Nanobody variants against prefoldin subunit beta

The starting design was a 119-residue nanobody that laid its long CDR3 loop between a helix and a strand of its target, prefoldin subunit beta from TACK group archaea. Every structure and effect on binding described here was computed, not measured in an experiment. Residues are numbered sequentially along each chain, without an antibody scheme.

Target sequence: MSHEGMMLQAQIPPEVQHKLMQFQEIQERIRALTIRRQQLEVELREVERTLDELKSVKDDAPIFKSAGRVLFKVSKEAVIQELNDRKETLELHIKTLEKQEAQARKRIEELRQDINQALAGYSLSSS

Starting design: QVQLVESGGGLVQPGGSLRLSCAASGRTFSDYIINWVRQPPGKGLEWVSGILLDGGSTTYADSVEGRFTIIRDNDKKMVYLQMTSLKTEDTAVYYCARTRPYILIVLYEGQGTQVTVSS

Folding the sequences together gives this model.
Amino acid sequence: MSHEGMMLQAQIPPEVQHKLMQFQEIQERIRALTIRRQQLEVELREVERTLDELKSVKDDAPIFKSAGRVLFKVSKEAVIQELNDRKETLELHIKTLEKQEAQARKRIEELRQDINQALAGYSLSSS
Amino acid sequence: QVQLVESGGGLVQPGGSLRLSCAASGRTFSDYIINWVRQPPGKGLEWVSGILLDGGSTTYADSVEGRFTIIRDNDKKMVYLQMTSLKTEDTAVYYCARTRPYILIVLYEGQGTQVTVSS
Repeated sequence: MSHEGMMLQAQIPPEVQHKLMQFQEIQERIRALTIRRQQLEVELREVERTLDELKSVKDDAPIFKSAGRVLFKVSKEAVIQELNDRKETLELHIKTLEKQEAQARKRIEELRQDINQALAGYSLSSS
Repeated sequence: QVQLVESGGGLVQPGGSLRLSCAASGRTFSDYIINWVRQPPGKGLEWVSGILLDGGSTTYADSVEGRFTIIRDNDKKMVYLQMTSLKTEDTAVYYCARTRPYILIVLYEGQGTQVTVSS
């Protein structure tokens, strides 16, 4: 929400002030959703690159999984299964966040139009 | 794909110092977290140290912290392990290994480099 919105709040009805507060809240939600989705997309890219790299790793190659300070030998097949499951989960979560972002962007645009309409009628008629 | 080749091992007395090198080939070296792992005689692999992609974030096993320093040069595709105050317990074959961020899978393909600490 802009500095101009704060100035108008002092001169406008409580209904419009409430909508300006809602606008700010939705704007922050969109930012948070976008950041989270981008974080998951980075992780998904690393999972995909690892799966691709494993295609050229020999089936009996020594592969280790890190658990804190300890390394455990694991099979290539077990790693691929774990990474495919993780990929599927990430893809679903990213799709959910994209839907939430789209819904929030639709809501903020509707709210922007409501605010502009209310301000146009109020600001022009008052002194 | 990245290939990693270890070198710089040798025989050293307790209290001595040694610097291991890990030379990488391949375009994607800077995409990996690089680790040193070691295999003491008759034992399994244990993790020693790791360095993140930017070279500024380093981690160490408790047994080597304060004595070993991992260094990364992405332009030269090199990772080093500077070892000081060496102990007989540090005797092992040392391997350079790779991991992608967010992935807990450690991969190595080199033959390693032998470090022997004995009087």

Along the helix, binder Arg100 formed salt bridges with target Glu46 and Glu53, and binder Arg98 and Tyr32 also engaged Glu53. The loop's Tyr102 and Ile103 lay against the same helix. Further on, binder Leu104 and Val106 made backbone hydrogen bonds with Ser66 and Phe64 of the target strand. The framework residues Val37, Leu45 and Trp47 covered target Phe64 and Leu71, while binder Asp62 paired with target Arg69.

The first step changed two loop residues, Leu104 to Tyr and Leu107 to Pro. Leu104 had bonded through its backbone to target Ser66, and Leu107 had rested on target Ile63. The variant came out behind in the prediction, so the starting design remained the template, meaning the best design so far. No reliable binding arrangement emerged. Proline may have distorted the loop where it followed the target strand, but the two mutations were not tested separately.

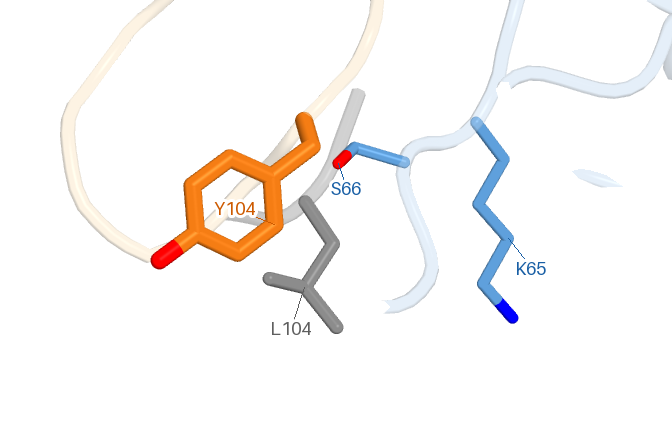
Leu104 to Tyr near target Lys65 and Ser66, with the old side chain in gray, the new one in orange and the target's residues in blue. Here and below, any dashes link polar atoms that lie close in one sampled model; the discussion ignores those that don't recur across predictions.

The next step combined Leu52 to Ser with Ile103 to Ser. Leu52 had no lasting contact with the target, whereas Ile103 touched target Glu46, Val47 and Thr50. The predicted effect was positive, and both serines entered the template. Ser52 still made no steady contact, and Ser103 kept only Thr50. Binder Val106 gained packing against target Phe64, while binder Tyr102 and Tyr108 lost touch with target Val42 and Pro62, respectively. A smaller residue at 103 may have let the loop settle differently, although neither mutation could be credited alone.

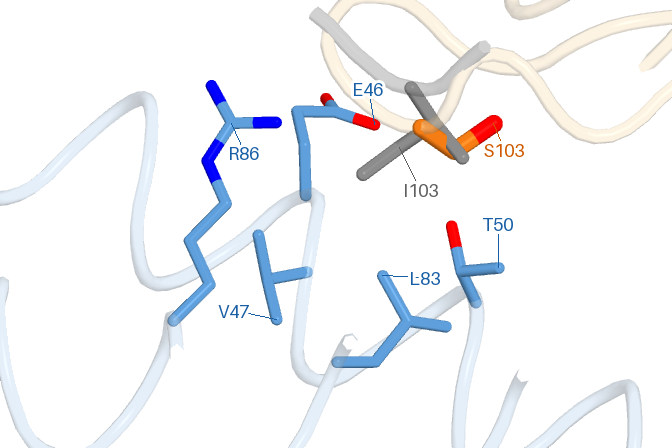
Ile103 to Ser, with target Glu46, Val47, Thr50, Leu83 and Arg86.

Leu107, which lay against target Ile63, was then changed to Arg. This variant was predicted to bind more tightly and became the template. The arginine kept the Ile63 contact, and binder Arg100 now packed against target Glu53 as well as pairing with it. Arginine probably suited the site because its long stem could stand in for leucine while its positive tip complemented the acidic helix nearby.

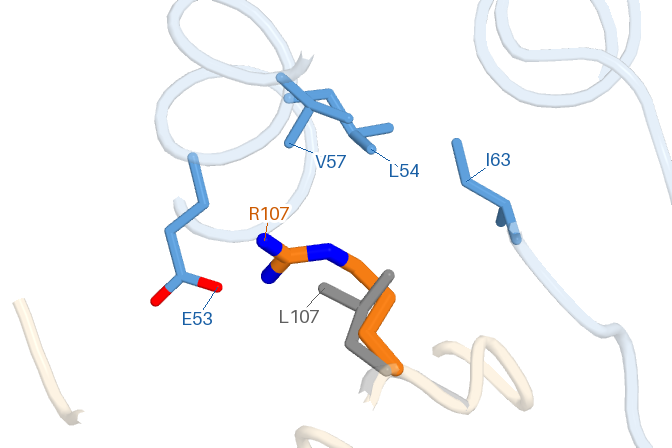
Leu107 to Arg, with target Glu53, Leu54, Val57 and Ile63.

Tyr102 to Glu replaced a ring that rested on target Glu43 and Glu46. It came out far behind in the prediction and was not kept. The binder could no longer be placed with confidence. A likely cause was the addition of a negative charge beside two glutamates, together with the loss of the ring's broad packing surface.

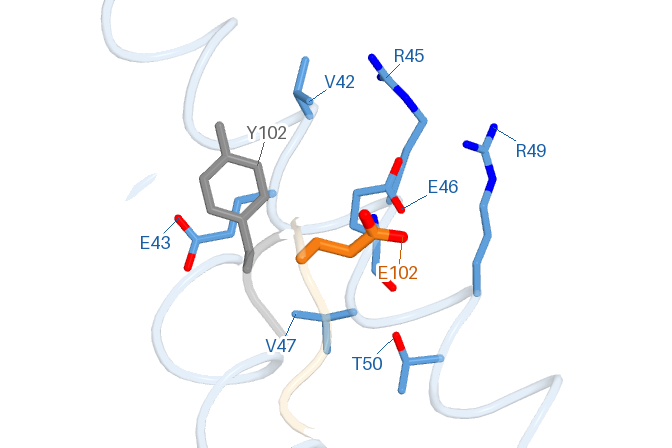
Tyr102 to Glu, laid onto the template's pose, with target residues including Glu43 and Glu46.

Arg100 to Gly was tried together with Val106 to Ile. Arg100 had bridged target Glu46 and Glu53 and lain along Arg49 and Thr50; Val106 had bonded to the backbone of target Phe64 and touched Leu71. The predicted effect was strongly negative, and the template stood. The modelled complex was too uncertain to assign contacts. Glycine could make neither salt bridge and probably loosened the loop, though the larger isoleucine may also have contributed.

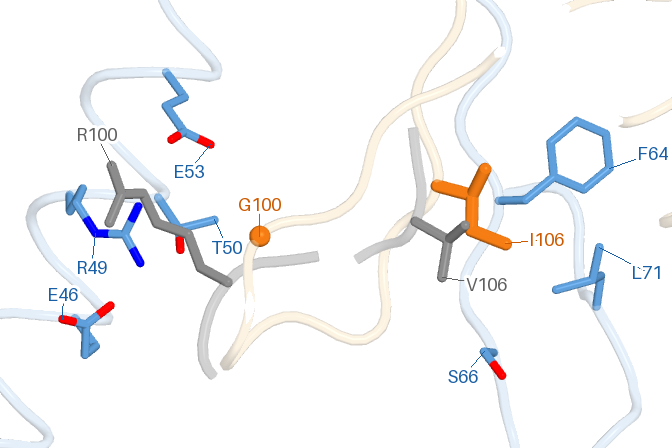
Arg100 to Gly and Val106 to Ile, with target residues including Glu46, Glu53, Phe64 and Leu71.

The following step took Pro101, which touched target Glu46, to Ile. Binding was predicted to be much weaker, and the proline stayed. No dependable pose was found. Because proline restricts the backbone, it may have been holding its neighbours Arg100 and Tyr102 in position against the helix.

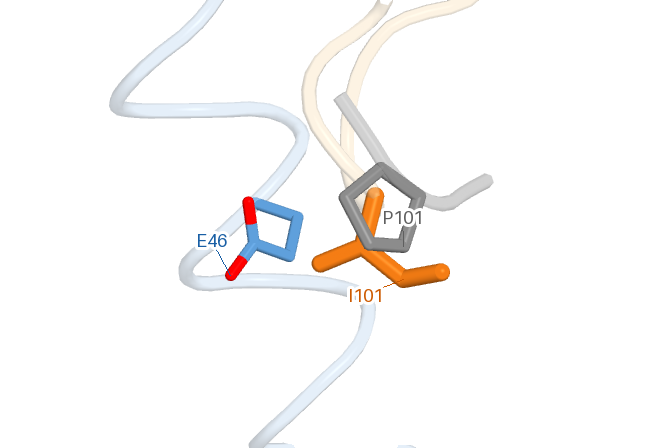
Pro101 to Ile, overlaid on the template's pose beside target Glu46.

Pro101 to His put an aromatic, polar side chain at the same contact with target Glu46. This variant fell far behind the template in the prediction, and its placement was unresolved. Histidine could in principle hydrogen-bond to a glutamate, but that possibility apparently did not make up for the shape of proline.

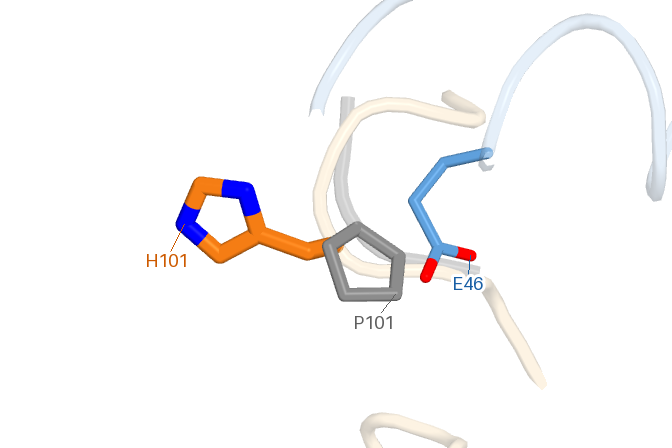
Pro101 to His, overlaid on the template's pose beside target Glu46.

Val106 to Ser altered the residue that paired with the backbone of target Phe64 and leaned on Leu71. The predicted effect was large and negative, so valine was retained. The variant had no convincing pose. Serine has the same backbone groups for hydrogen bonding, which suggested that valine's side chain mattered, through its nonpolar packing, its preference for an extended strand, or both.

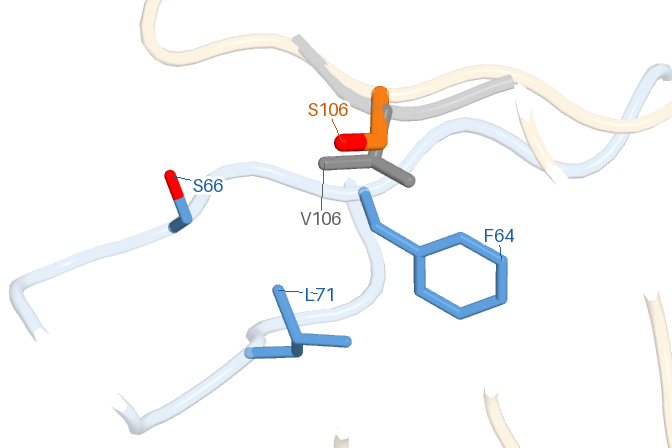
Val106 to Ser, with target Phe64, Ser66 and Leu71.

Pro101 to Lys placed a positive charge where the proline had met target Glu46. The variant was predicted to bind more weakly and was set aside, though the drop was smaller than with isoleucine or histidine. The lysine only grazed Glu46. Its charge may have softened the cost of losing proline, but no salt bridge appeared.

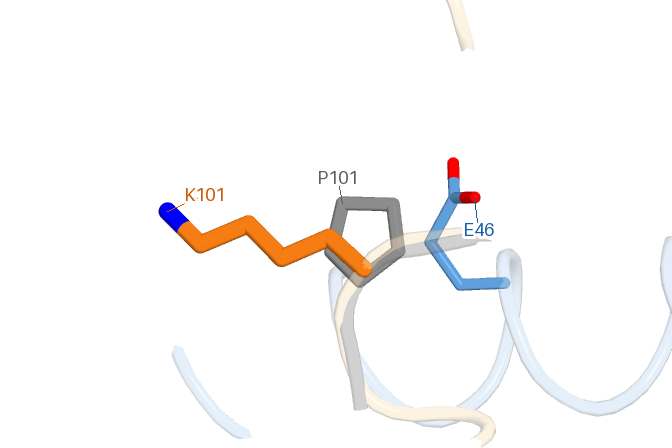
Pro101 to Lys beside target Glu46.

Arg100 to His and Tyr108 to Phe came next. Arg100 had held its salt bridges to target Glu46 and Glu53, and Tyr108 had packed against target Phe64. The pair came out behind in the prediction, leaving the template unchanged. His100 touched target Thr50 and hydrogen-bonded to Glu53 but made neither salt bridge, while Phe108 kept the Phe64 contact. Elsewhere, binder Asp31 gained a salt bridge with target Arg49, and Tyr102 regained target Val42. Binder Tyr32 stopped packing against target Glu53, and Leu45 and Trp47 came away from target Leu71. The lost arginine seemed the likelier cause, though it was not isolated.

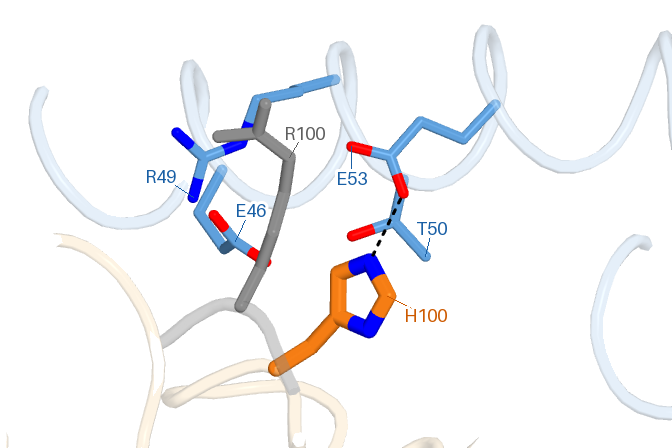
Arg100 to His, with target Glu46, Arg49, Thr50 and Glu53.

Ile105, in contact with target Val79, was changed to Asp. Much weaker binding was predicted, and the mutation was dropped. The model gave no trustworthy set of new contacts. Aspartate would have had to give up water to sit against a nonpolar side chain, which probably explained the loss.

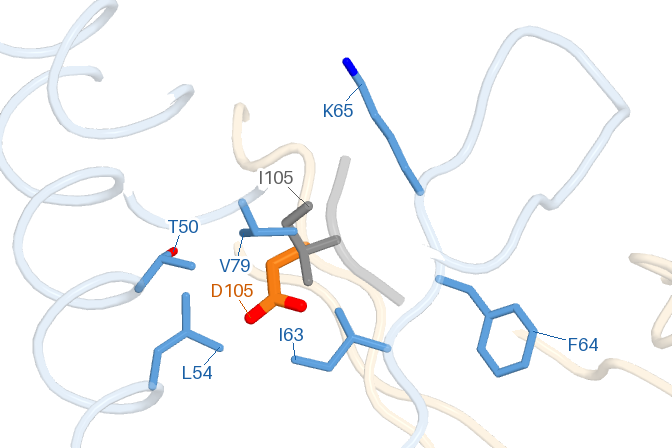
Ile105 to Asp, laid onto the template's pose, with target residues including Leu54, Ile63 and Val79.

Tyr102 to Asp put a short acid in place of the ring lying on target Glu43 and Glu46. The predicted effect was strongly negative, and tyrosine remained. As with glutamate, no well-defined complex resulted, and the likely costs were again lost packing and charge repulsion.

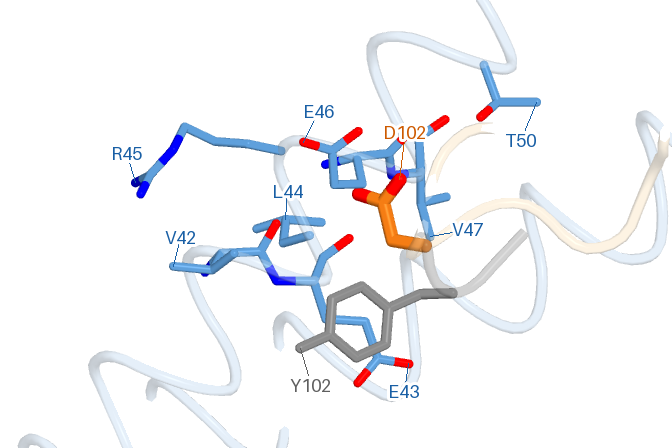
Tyr102 to Asp, laid onto the template's pose, with target residues including Val42, Glu43 and Glu46.

Arg107 to Phe exchanged the side chain resting on target Ile63 for an aromatic one. The variant came out behind in the prediction, so arginine was carried forward. The phenylalanine touched target Leu54 instead of Ile63. With both leucine and phenylalanine ranking below arginine, nonpolar contact alone seemed less useful here than a flexible, positively charged side chain.

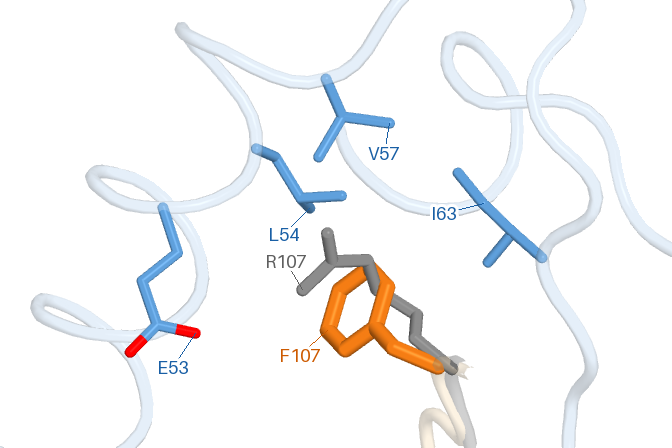
Arg107 to Phe, with target Glu53, Leu54, Val57 and Ile63.

Tyr102 to Arg brought a basic residue to the contact with target Glu43 and Glu46. It was predicted to bind far more weakly than the template, and its pose was uncertain. Since both signs of charge fared badly, repulsion could not be the whole explanation at this position. The shape and packing of the tyrosine ring were probably what all three replacements lacked.

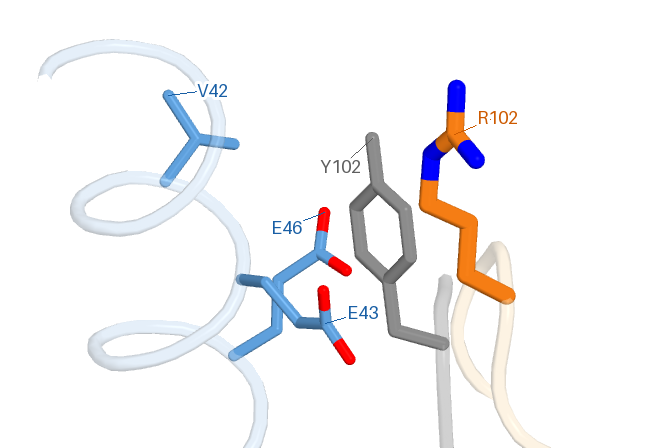
Tyr102 to Arg, with target Val42, Glu43 and Glu46.

Pro101 to Asn was paired with Val106 to Phe. The proline had touched target Glu46, and the valine had met target Phe64 and Leu71. In the prediction this variant came out far behind, and neither mutation was kept. Its contacts could not be read reliably. Asparagine may have relaxed the loop and phenylalanine may have crowded the strand pairing, but their shares were unknown.

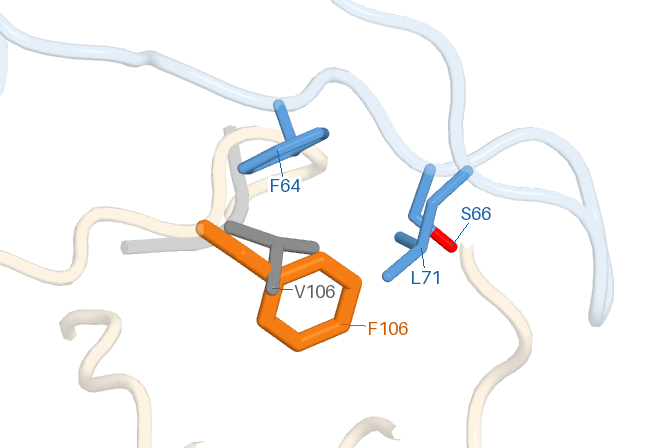
Val106 to Phe, with target Phe64, Ser66 and Leu71.

Ser103 to Phe enlarged the residue that touched target Thr50. The predicted effect was negative by a wide margin, and the template did not change. The binder found no clear position on the target. The ring was probably too large for the space between loop and helix.

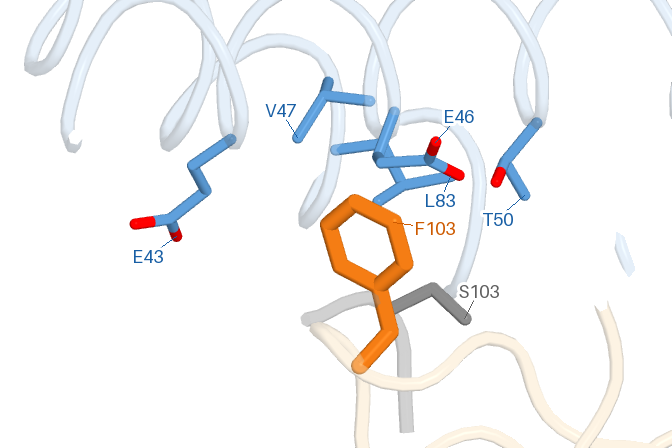
Ser103 to Phe, with target Glu43, Glu46, Val47, Thr50 and Leu83.

Ser103 to Thr added a single methyl group at that same contact with target Thr50. This variant came out ahead in the prediction and became the template. The threonine packed against target Glu46 and Val47 in place of Thr50. It thus recovered two contacts of the original isoleucine, and plausibly filled the space better than serine while staying small and polar.

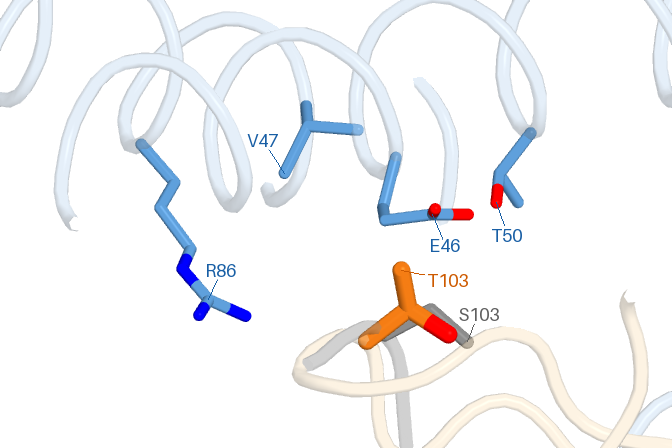
Ser103 to Thr, with target Glu46, Val47, Thr50 and Arg86.

That variant was the best overall. It differed from the starting design by Leu52 to Ser, Ile103 to Thr and Leu107 to Arg, and was predicted to bind far more tightly, with moderate confidence in the modelled interface. In this complex, binder Arg107 formed a salt bridge with target Glu53, while the starting bridge from binder Arg98 was absent.

Final design: QVQLVESGGGLVQPGGSLRLSCAASGRTFSDYIINWVRQPPGKGLEWVSGISLDGGSTTYADSVEGRFTIIRDNDKKMVYLQMTSLKTEDTAVYYCARTRPYTLIVRYEGQGTQVTVSS

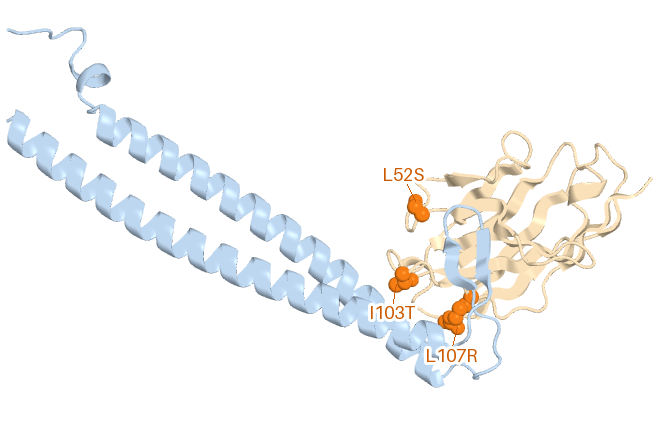
The whole final complex, with the target in pale blue, the binder in pale orange and the side chains that differ from the start as orange spheres.

Overall, the predictions favored a binder whose residues 100 to 108 gripped both the acidic helix and the neighbouring strand. On the helix side, they preferred arginine at 100, reaching target Glu46 and Glu53, although it was only ever replaced alongside another mutation. They also preferred proline at 101, tyrosine at 102 and a small side chain at 103, with threonine ahead of serine. Arginine at 107 served well by combining packing on target Ile63 with a charge suited to Glu53.

On the strand side, the favored designs kept backbone hydrogen bonds from binder positions 104 and 106, with nonpolar Ile105 against target Val79 and compact Val106 joining the framework over target Phe64 and Leu71. The predictions argued against replacing Pro101, putting either charge at 102, placing a bulky ring at 103, introducing an acid at 105 or a small polar residue at 106, and trading Arg107 for a purely nonpolar side chain.